The site on this DinI family protein from Pasteurellaceae poses a mixed chemical problem. A patch of leucine, proline and phenylalanine side chains lies between a loop with exposed backbone groups and a rim of acidic residues. A binder has to cover the greasy surface while finding partners for the polar groups around it, and here the binder is a nanobody. All the structures and effects described are computed by a predictive model, and none is measured.

The target sequence is MMQQSIDLALLKPQSIKEPQFLKAIAIVEEKLKQEYPNAIVRVRQSPSMSGLSVFGFGKNGRKEIEFFLENLFNDSYLFDEY

The starting nanobody is QVQLQESGGGLVQAGGSLRLSCAASGNPISRYEVGWYRQAPGKEREFVAAINSRGETNYADSVKGRFTISRDNAKNTVYLQMNSLKPEDTAVYYCASGFNLYWGQGTQVTVSS

Modelled complex:
Amino acid sequence: MMQQSIDLALLKPQSIKEPQFLKAIAIVEEKLKQEYPNAIVRVRQSPSMSGLSVFGFGKNGRKEIEFFLENLFNDSYLFDEY
Amino acid sequence: QVQLQESGGGLVQAGGSLRLSCAASGNPISRYEVGWYRQAPGKEREFVAAINSRGETNYADSVKGRFTISRDNAKNTVYLQMNSLKPEDTAVYYCASGFNLYWGQGTQVTVSS
Repeated sequence: MMQQSIDLALLKPQSIKEPQFLKAIAIVEEKLKQEYPNAIVRVRQSPSMSGLSVFGFGKNGRKEIEFFLENLFNDSYLFDEY
Repeated sequence: QVQLQESGGGLVQAGGSLRLSCAASGNPISRYEVGWYRQAPGKEREFVAAINSRGETNYADSVKGRFTISRDNAKNTVYLQMNSLKPEDTAVYYCASGFNLYWGQGTQVTVSS
């Protein structure tokens, strides 16, 4: 059986300060680990490009993970700038 | 799922103007920063302009005074007005939103001298 993995790299939006962004992506990482407990999950800041790499979930796995992330971001006071 | 579509690119002479649009479908993007980025062949993608949910704007130094970003939340669309275009503005222009998870496929802007 293949090991499941999720690697999400995000370019910080211009309007969010870096400490707040790092806190937000740490929460995203914890939420992904809770939803996918058998996966190796890494969420990190990228300096130049966003990217999502998904392995071991089958043909629809990437889309399901994108949908989960979309719902998380839509529920997300954690991404608002204050 | 949010999908972003850029439009308004084309060929224009130096000194001319273009207006790019970034239309979102699916969920609204009014809560998010929308950013414009550009990439010329063989070069790294670079930041151009951004507008946040409160309407505050940021611009790269190379475009300040020439480009204006704006948003129309009723149409779920963001615009980039590009004036006084120069050959170095030639690139594929991308919009991004949703905490930069969502990116459009890009629109080509070519500025001839």

Residues are numbered sequentially along each chain, without an antibody numbering scheme. In the starting model, the nanobody's CDR3 lies on the hydrophobic patch around the target's F73. CDR1 reaches the target's N74 on one side and its P13 to S15 loop on the other, while CDR2 meets target residues Q14, S15 and E81. Framework residues add packing against the target's L11 and Q14. Every substitution is in the nanobody and is judged against the parent sequence, the best design up to that point.

The first variant combines R31S in CDR1 with Y102N in CDR3. In the parent, R31 hydrogen bonds to the backbone of the target's N74, and Y102 packs against the target's helical residue E70. The variant ranks far worse. The model cannot place it with confidence, so there are no new contacts to read. Both replacements are much shorter and may fall short of their partners, but their separate effects are unknown.

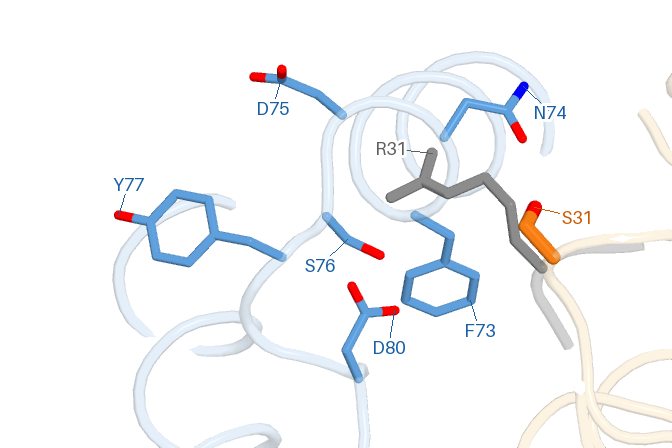
R31S near target residues N74 and D80, with the variant laid onto the parent's pose and the old side chain in gray, the new one in orange and the target's residues in blue. Each close-up shows one of several predicted models, with close polar atoms joined by dashes; the text goes by what most predictions agree on, which may be fewer bonds.

Next come Y32F in CDR1 and N100W in CDR3. Y32 packs on the target's F73 and hydrogen bonds to both the side chain and backbone of N74, while N100 bonds to the target's L11 backbone and, through its own backbone, to S50. The pair is predicted to bind worse. F32 only grazes the target's N74, and W100 hardly meets S50. The nanobody's W103 picks up the target's M49, but its R54 loses the E81 backbone. Trading polar groups for plain ring surface probably costs useful hydrogen bonds, though either substitution could be responsible.

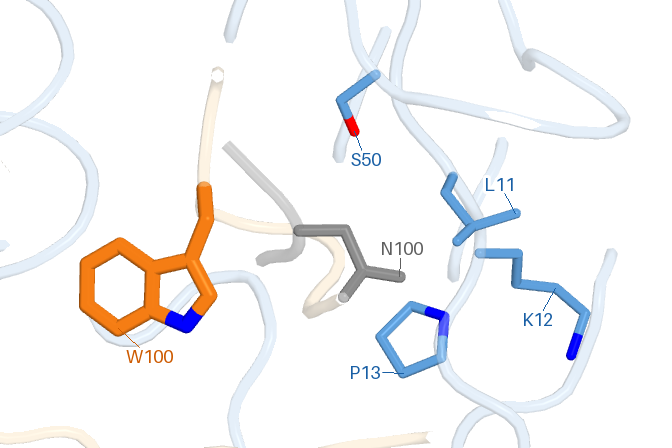
N100W beside target residues L11, K12, P13 and S50.

E33F changes a CDR1 glutamate that packs on the target's P13 and Q14 and hydrogen bonds to the backbone of Q14 and S15, as well as to the S15 side chain. Predicted affinity falls sharply, and no reliable pose emerges. A carboxylate is well suited to accepting bonds from backbone NH groups and a serine hydroxyl. A phenyl ring would cover those groups without satisfying them.

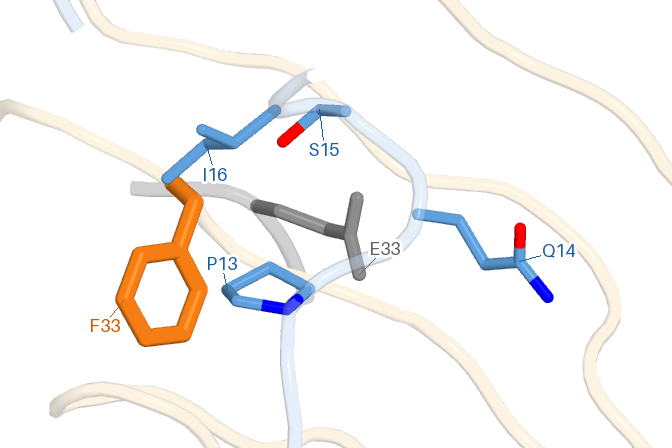
E33F at the target's P13, Q14, S15 and I16.

R31Y is paired with F99L. R31 supplies the bond to the target's N74 backbone, and F99 in CDR3 sits among the target's L10, P13, I16, F21, F73 and F79. This variant ranks worse, and its placement on the target is uncertain. Leucine keeps the hydrophobic character with less bulk, while tyrosine gives up arginine's charge and flexibility. The result does not tell us which matters.

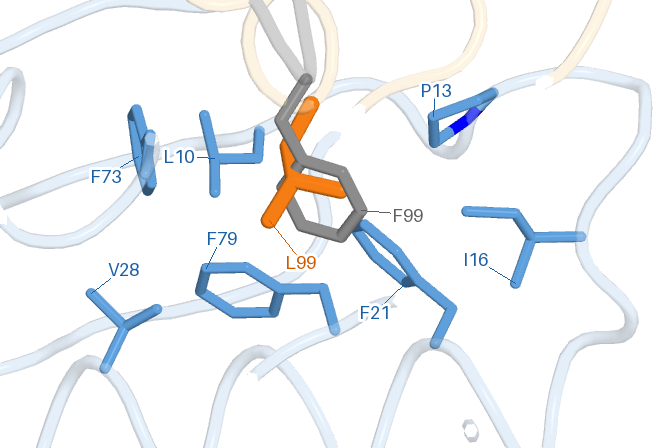
F99L among target residues L10, P13, I16, F21, F73 and F79.

R31V alters the arginine alone, again the partner of the target's N74 backbone. The result is expected to be a weaker binder. Valine makes only glancing contact with N74. The nanobody's Y32, F99 and N100 gain contacts, but L101 leaves the target's L69 and W103 leaves L11. A short apolar side chain cannot donate the hydrogen bond, and it probably also suits the nearby target aspartates less well than a positive charge does.

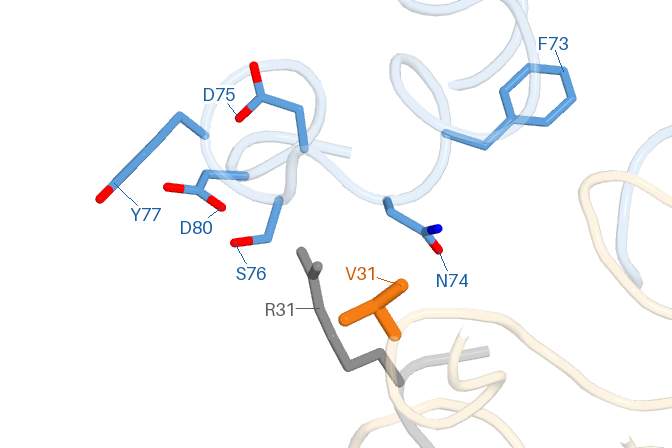
R31V near the target's N74, D75 and D80.

G98Y and N100W both fall in CDR3, where G98 just brushes the target's F73 and N100 bonds to its L11 and S50. Together they rank worse. Y98 does hydrogen bond to the target's N74, and W100 packs on L11 and P13, but the bonds made by N100 are gone. Elsewhere, despite some gains, the nanobody's V2, Y37 and L101 lose contacts with target residues E70, L11 and L69, respectively. The two large rings may shift how the nanobody sits. N100W has now appeared in two poorer variants, though never alone, so the starting sequence remains the parent.

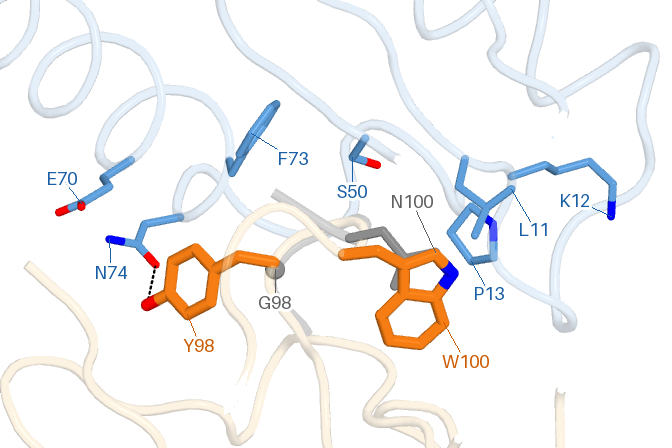
G98Y and N100W with target residues L11, P13, S50, F73 and N74.

N52T replaces a CDR2 asparagine that packs against the target's S15. This variant is predicted to bind better and becomes the parent sequence. T52 packs on the target's E81 instead, and N100 gains contact with P13, although the bonds from the nanobody's Q1 to E70 and from R54 to the E81 backbone disappear. A compact side chain with a hydroxyl plausibly fits this polar edge well. In this model the nanobody's R31 also forms a salt bridge with the target's D80.

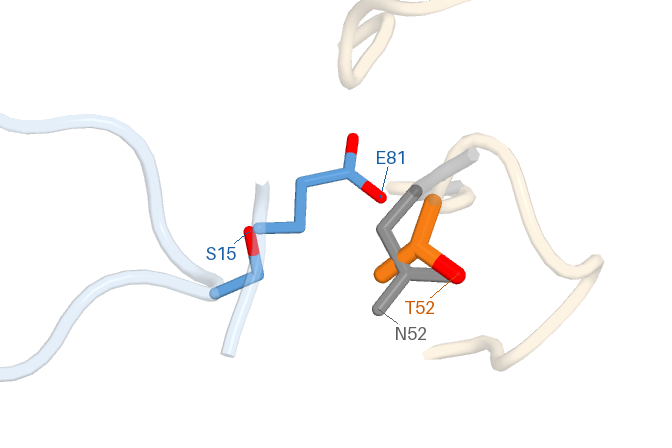
N52T near the target's S15 and E81.

On that background, F99Y adds a hydroxyl to the ring lying in the target's hydrophobic patch. Predicted affinity is essentially unchanged, and the parent keeps its phenylalanine. Y99 still packs on the target's P13, I16, F73 and F79 but no longer on L10 or F21, and the salt bridge from R31 to the target's D80 is lost. The patch seems to tolerate the hydroxyl without rewarding it.

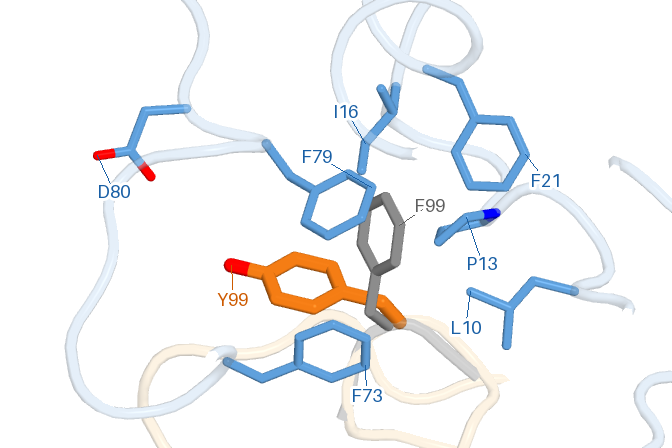
F99Y with target residues L10, P13, I16, F21, F73 and F79.

G98D puts a carboxylate where glycine has only a faint contact with the target's F73. The variant ranks far worse, and the model finds no dependable arrangement for the complex. A negative charge here would lie near both the F73 ring and the target's acidic E70, so burial of the charge and repulsion are both plausible causes.

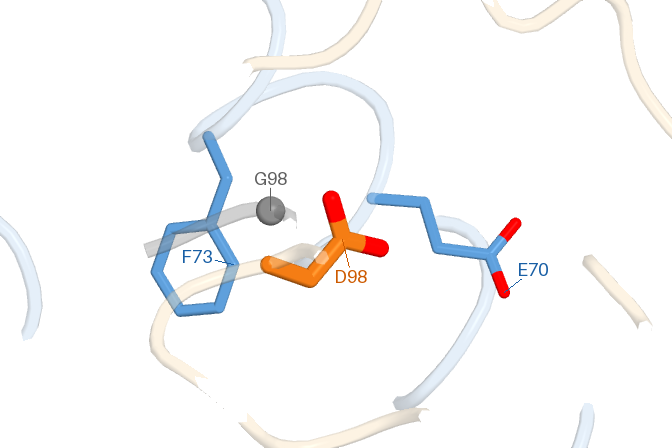
G98D near the target's E70 and F73.

T52I returns to CDR2, where the threonine packs on the target's E81. It is predicted to bind worse. I52 loses that packing and scarcely reaches the target's S15. The nanobody's Y32 and N100 gain some packing, but A50 comes away from the target's Q14 and R31 loses its salt bridge to D80. Isoleucine shares threonine's branching, so the cost probably comes from its greater bulk or the missing hydroxyl.

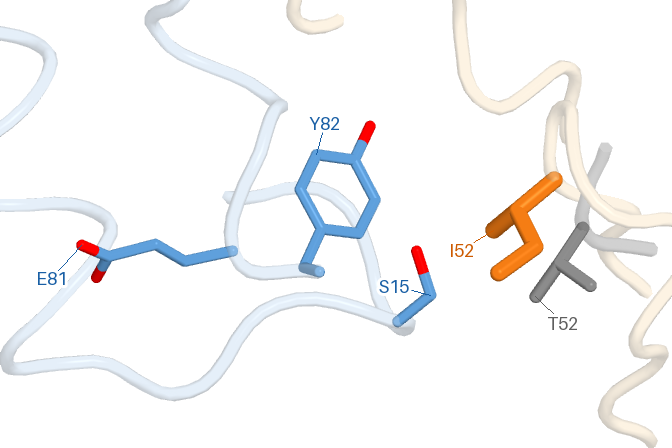
T52I with target residues S15, E81 and Y82.

E33Q is tried together with T52N. E33 holds the target's Q14 and S15 through hydrogen bonds, and T52 rests against its E81. The predicted affinity drops steeply, with no trustworthy pose. Because T52N restores the original residue, this variant is simply the starting nanobody with E33Q, and the starting nanobody does have a defined pose. That points to the glutamine, which keeps glutamate's shape but loses the charge and swaps an acceptor oxygen for a donor group.

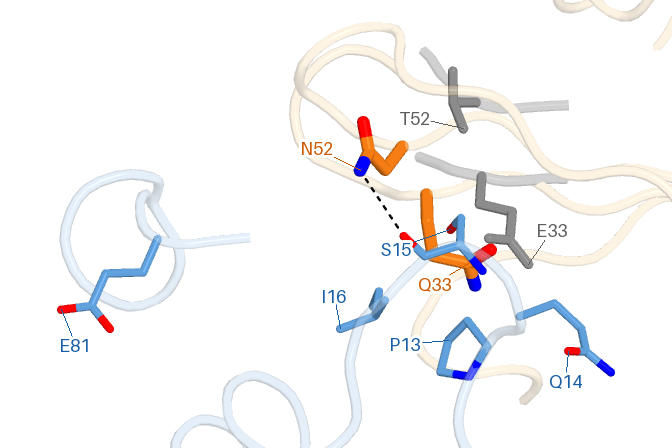
E33Q and T52N with the target's P13, Q14, S15 and E81.

E33M places a flexible, unbranched side chain at the same contact with the target's P13 to S15 loop. This is expected to be a much weaker binder, and again the model cannot settle on a pose. With ring, amide and thioether replacements all faring badly, the likely requirement is the carboxylate itself.

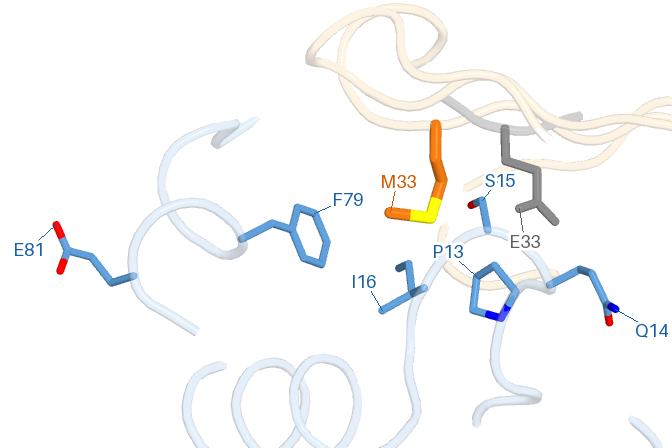
E33M beside target residues P13, Q14, S15 and I16.

G98I introduces a branched hydrocarbon at the CDR3 glycine that skims the target's F73. The variant ranks better and is carried forward with T52. I98 also barely reaches F73, and no other contact changes, so the contacts do not explain the gain. Isoleucine may restrict the loop's conformation helpfully, without aspartate's charge or tyrosine's bulk.

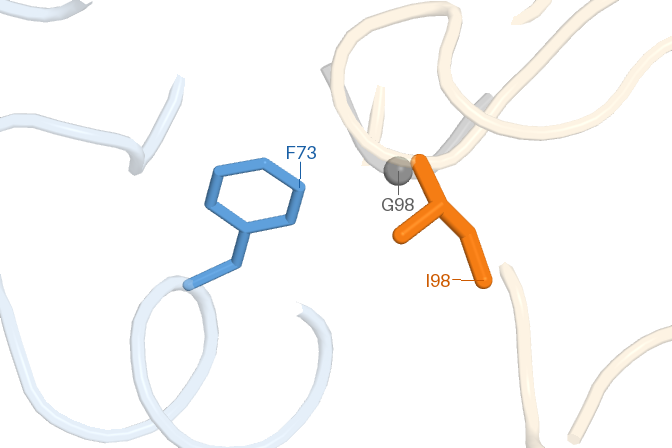
G98I next to the target's F73.

R31N shortens an arginine that, in this parent, only lightly touches the target's N74, D80 and E81. Predicted affinity falls. N31 has no consistent contact with the target, and although the nanobody's Y32, E33 and I98 gain packing, T52 and S53 lose their hold on the target's E81. As with valine, the likely loss is a long, positive side chain facing an acidic surface, which can help even without a fixed salt bridge.

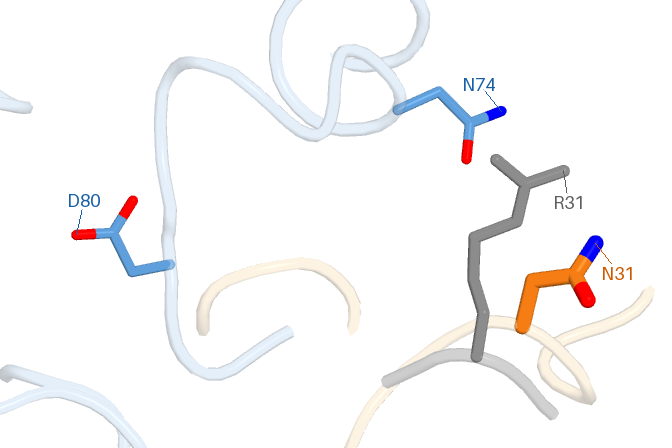
R31N near the target's N74 and D80.

E56S in CDR2 comes with F99I in CDR3. E56 has no lasting contact with the target, whereas F99 spans the hydrophobic patch from the target's L10 and F21 to F73 and F79. The pair is predicted to bind better, and both substitutions enter the parent sequence. S56 still stays clear of the target, and I99 packs on a smaller area made of P13, F73 and F79. The nanobody's Y32 gains a bond to the target's N74 backbone and N100 packs on L11, while W103 lets go of S50. The smaller residue may let its neighbours settle, or removing a negative charge may help near the acidic rim. Neither substitution can be credited alone.

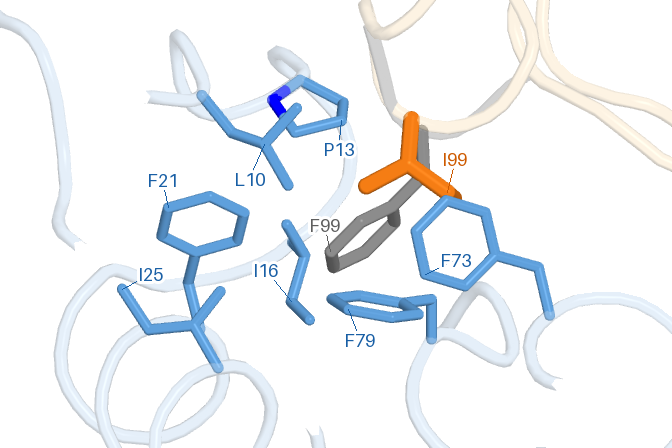
F99I among the target's L10, P13, F21, F73 and F79.

I99T and Y102K both change CDR3. I99 packs on the target's P13, F73 and F79, while Y102 now packs on its E66 and E70 and hydrogen bonds to E70. This variant ranks far worse and is set aside. T99 keeps only the contact with F73, and K102 ends up close to the target's R62, a like charge. The nanobody's N100 loses its contacts with the target's L11 and S50, while Y32, R54 and I98 make new ones. A polar group in the greasy patch and charge repulsion on the helix could each contribute.

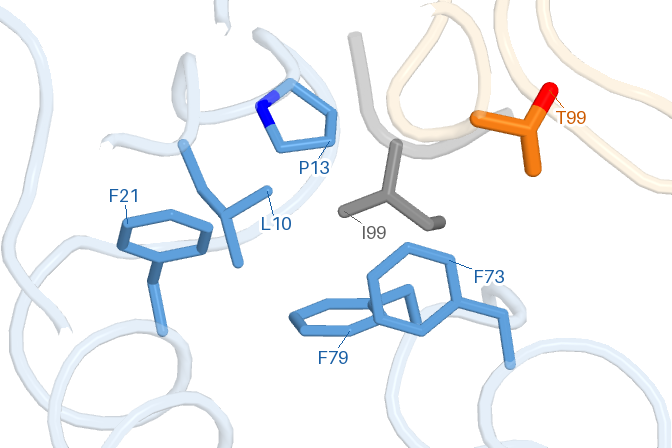
I99T with target residues L10, P13, F21, F73 and F79.

The best design carries N52T, E56S, G98I and F99I. It ranks far better than the starting nanobody, and its interface is predicted with confidence.

Its sequence is QVQLQESGGGLVQAGGSLRLSCAASGNPISRYEVGWYRQAPGKEREFVAAITSRGSTNYADSVKGRFTISRDNAKNTVYLQMNSLKPEDTAVYYCASIINLYWGQGTQVTVSS

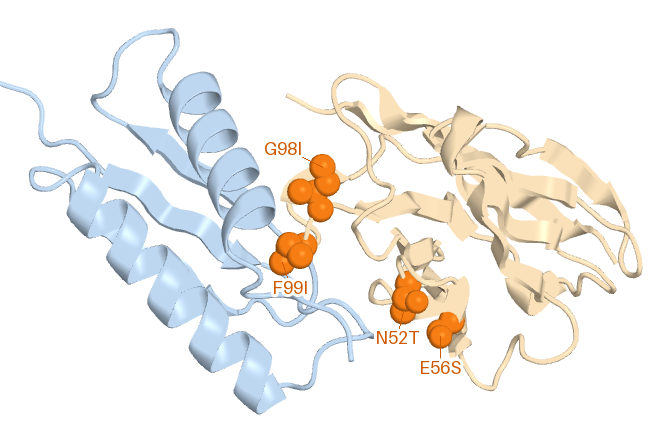
The final complex, with the target in pale blue, the nanobody in pale orange and the side chains that differ from the start as orange spheres.

For this target, the predictions most clearly favor a glutamate at nanobody position 33, hydrogen bonded to the target's Q14 and S15. They favor arginine at 31, facing the target's N74 and D80, and threonine at 52 beside its E81. Over the patch formed by the target's P13, F73 and F79, position 99 appears to want a largely hydrophobic side chain, though it need not be aromatic, with the nanobody's L101 covering neighbouring surface. Isoleucine is preferred to glycine at 98.

The best model also keeps the nanobody's Y32, N100 and Y102, which combine packing with hydrogen bonds to the target's N74, L11 and E70, respectively. The case for them is less direct, since they change only in pairs, as is the case for serine at 56. The predictions argue against neutral replacements at 33, short uncharged residues at 31, a bulkier hydrocarbon at 52 and a negative charge at 98. More tentatively, they disfavor a small polar residue at 99, tryptophan at 100 and a positive charge at 102 near the target's R62.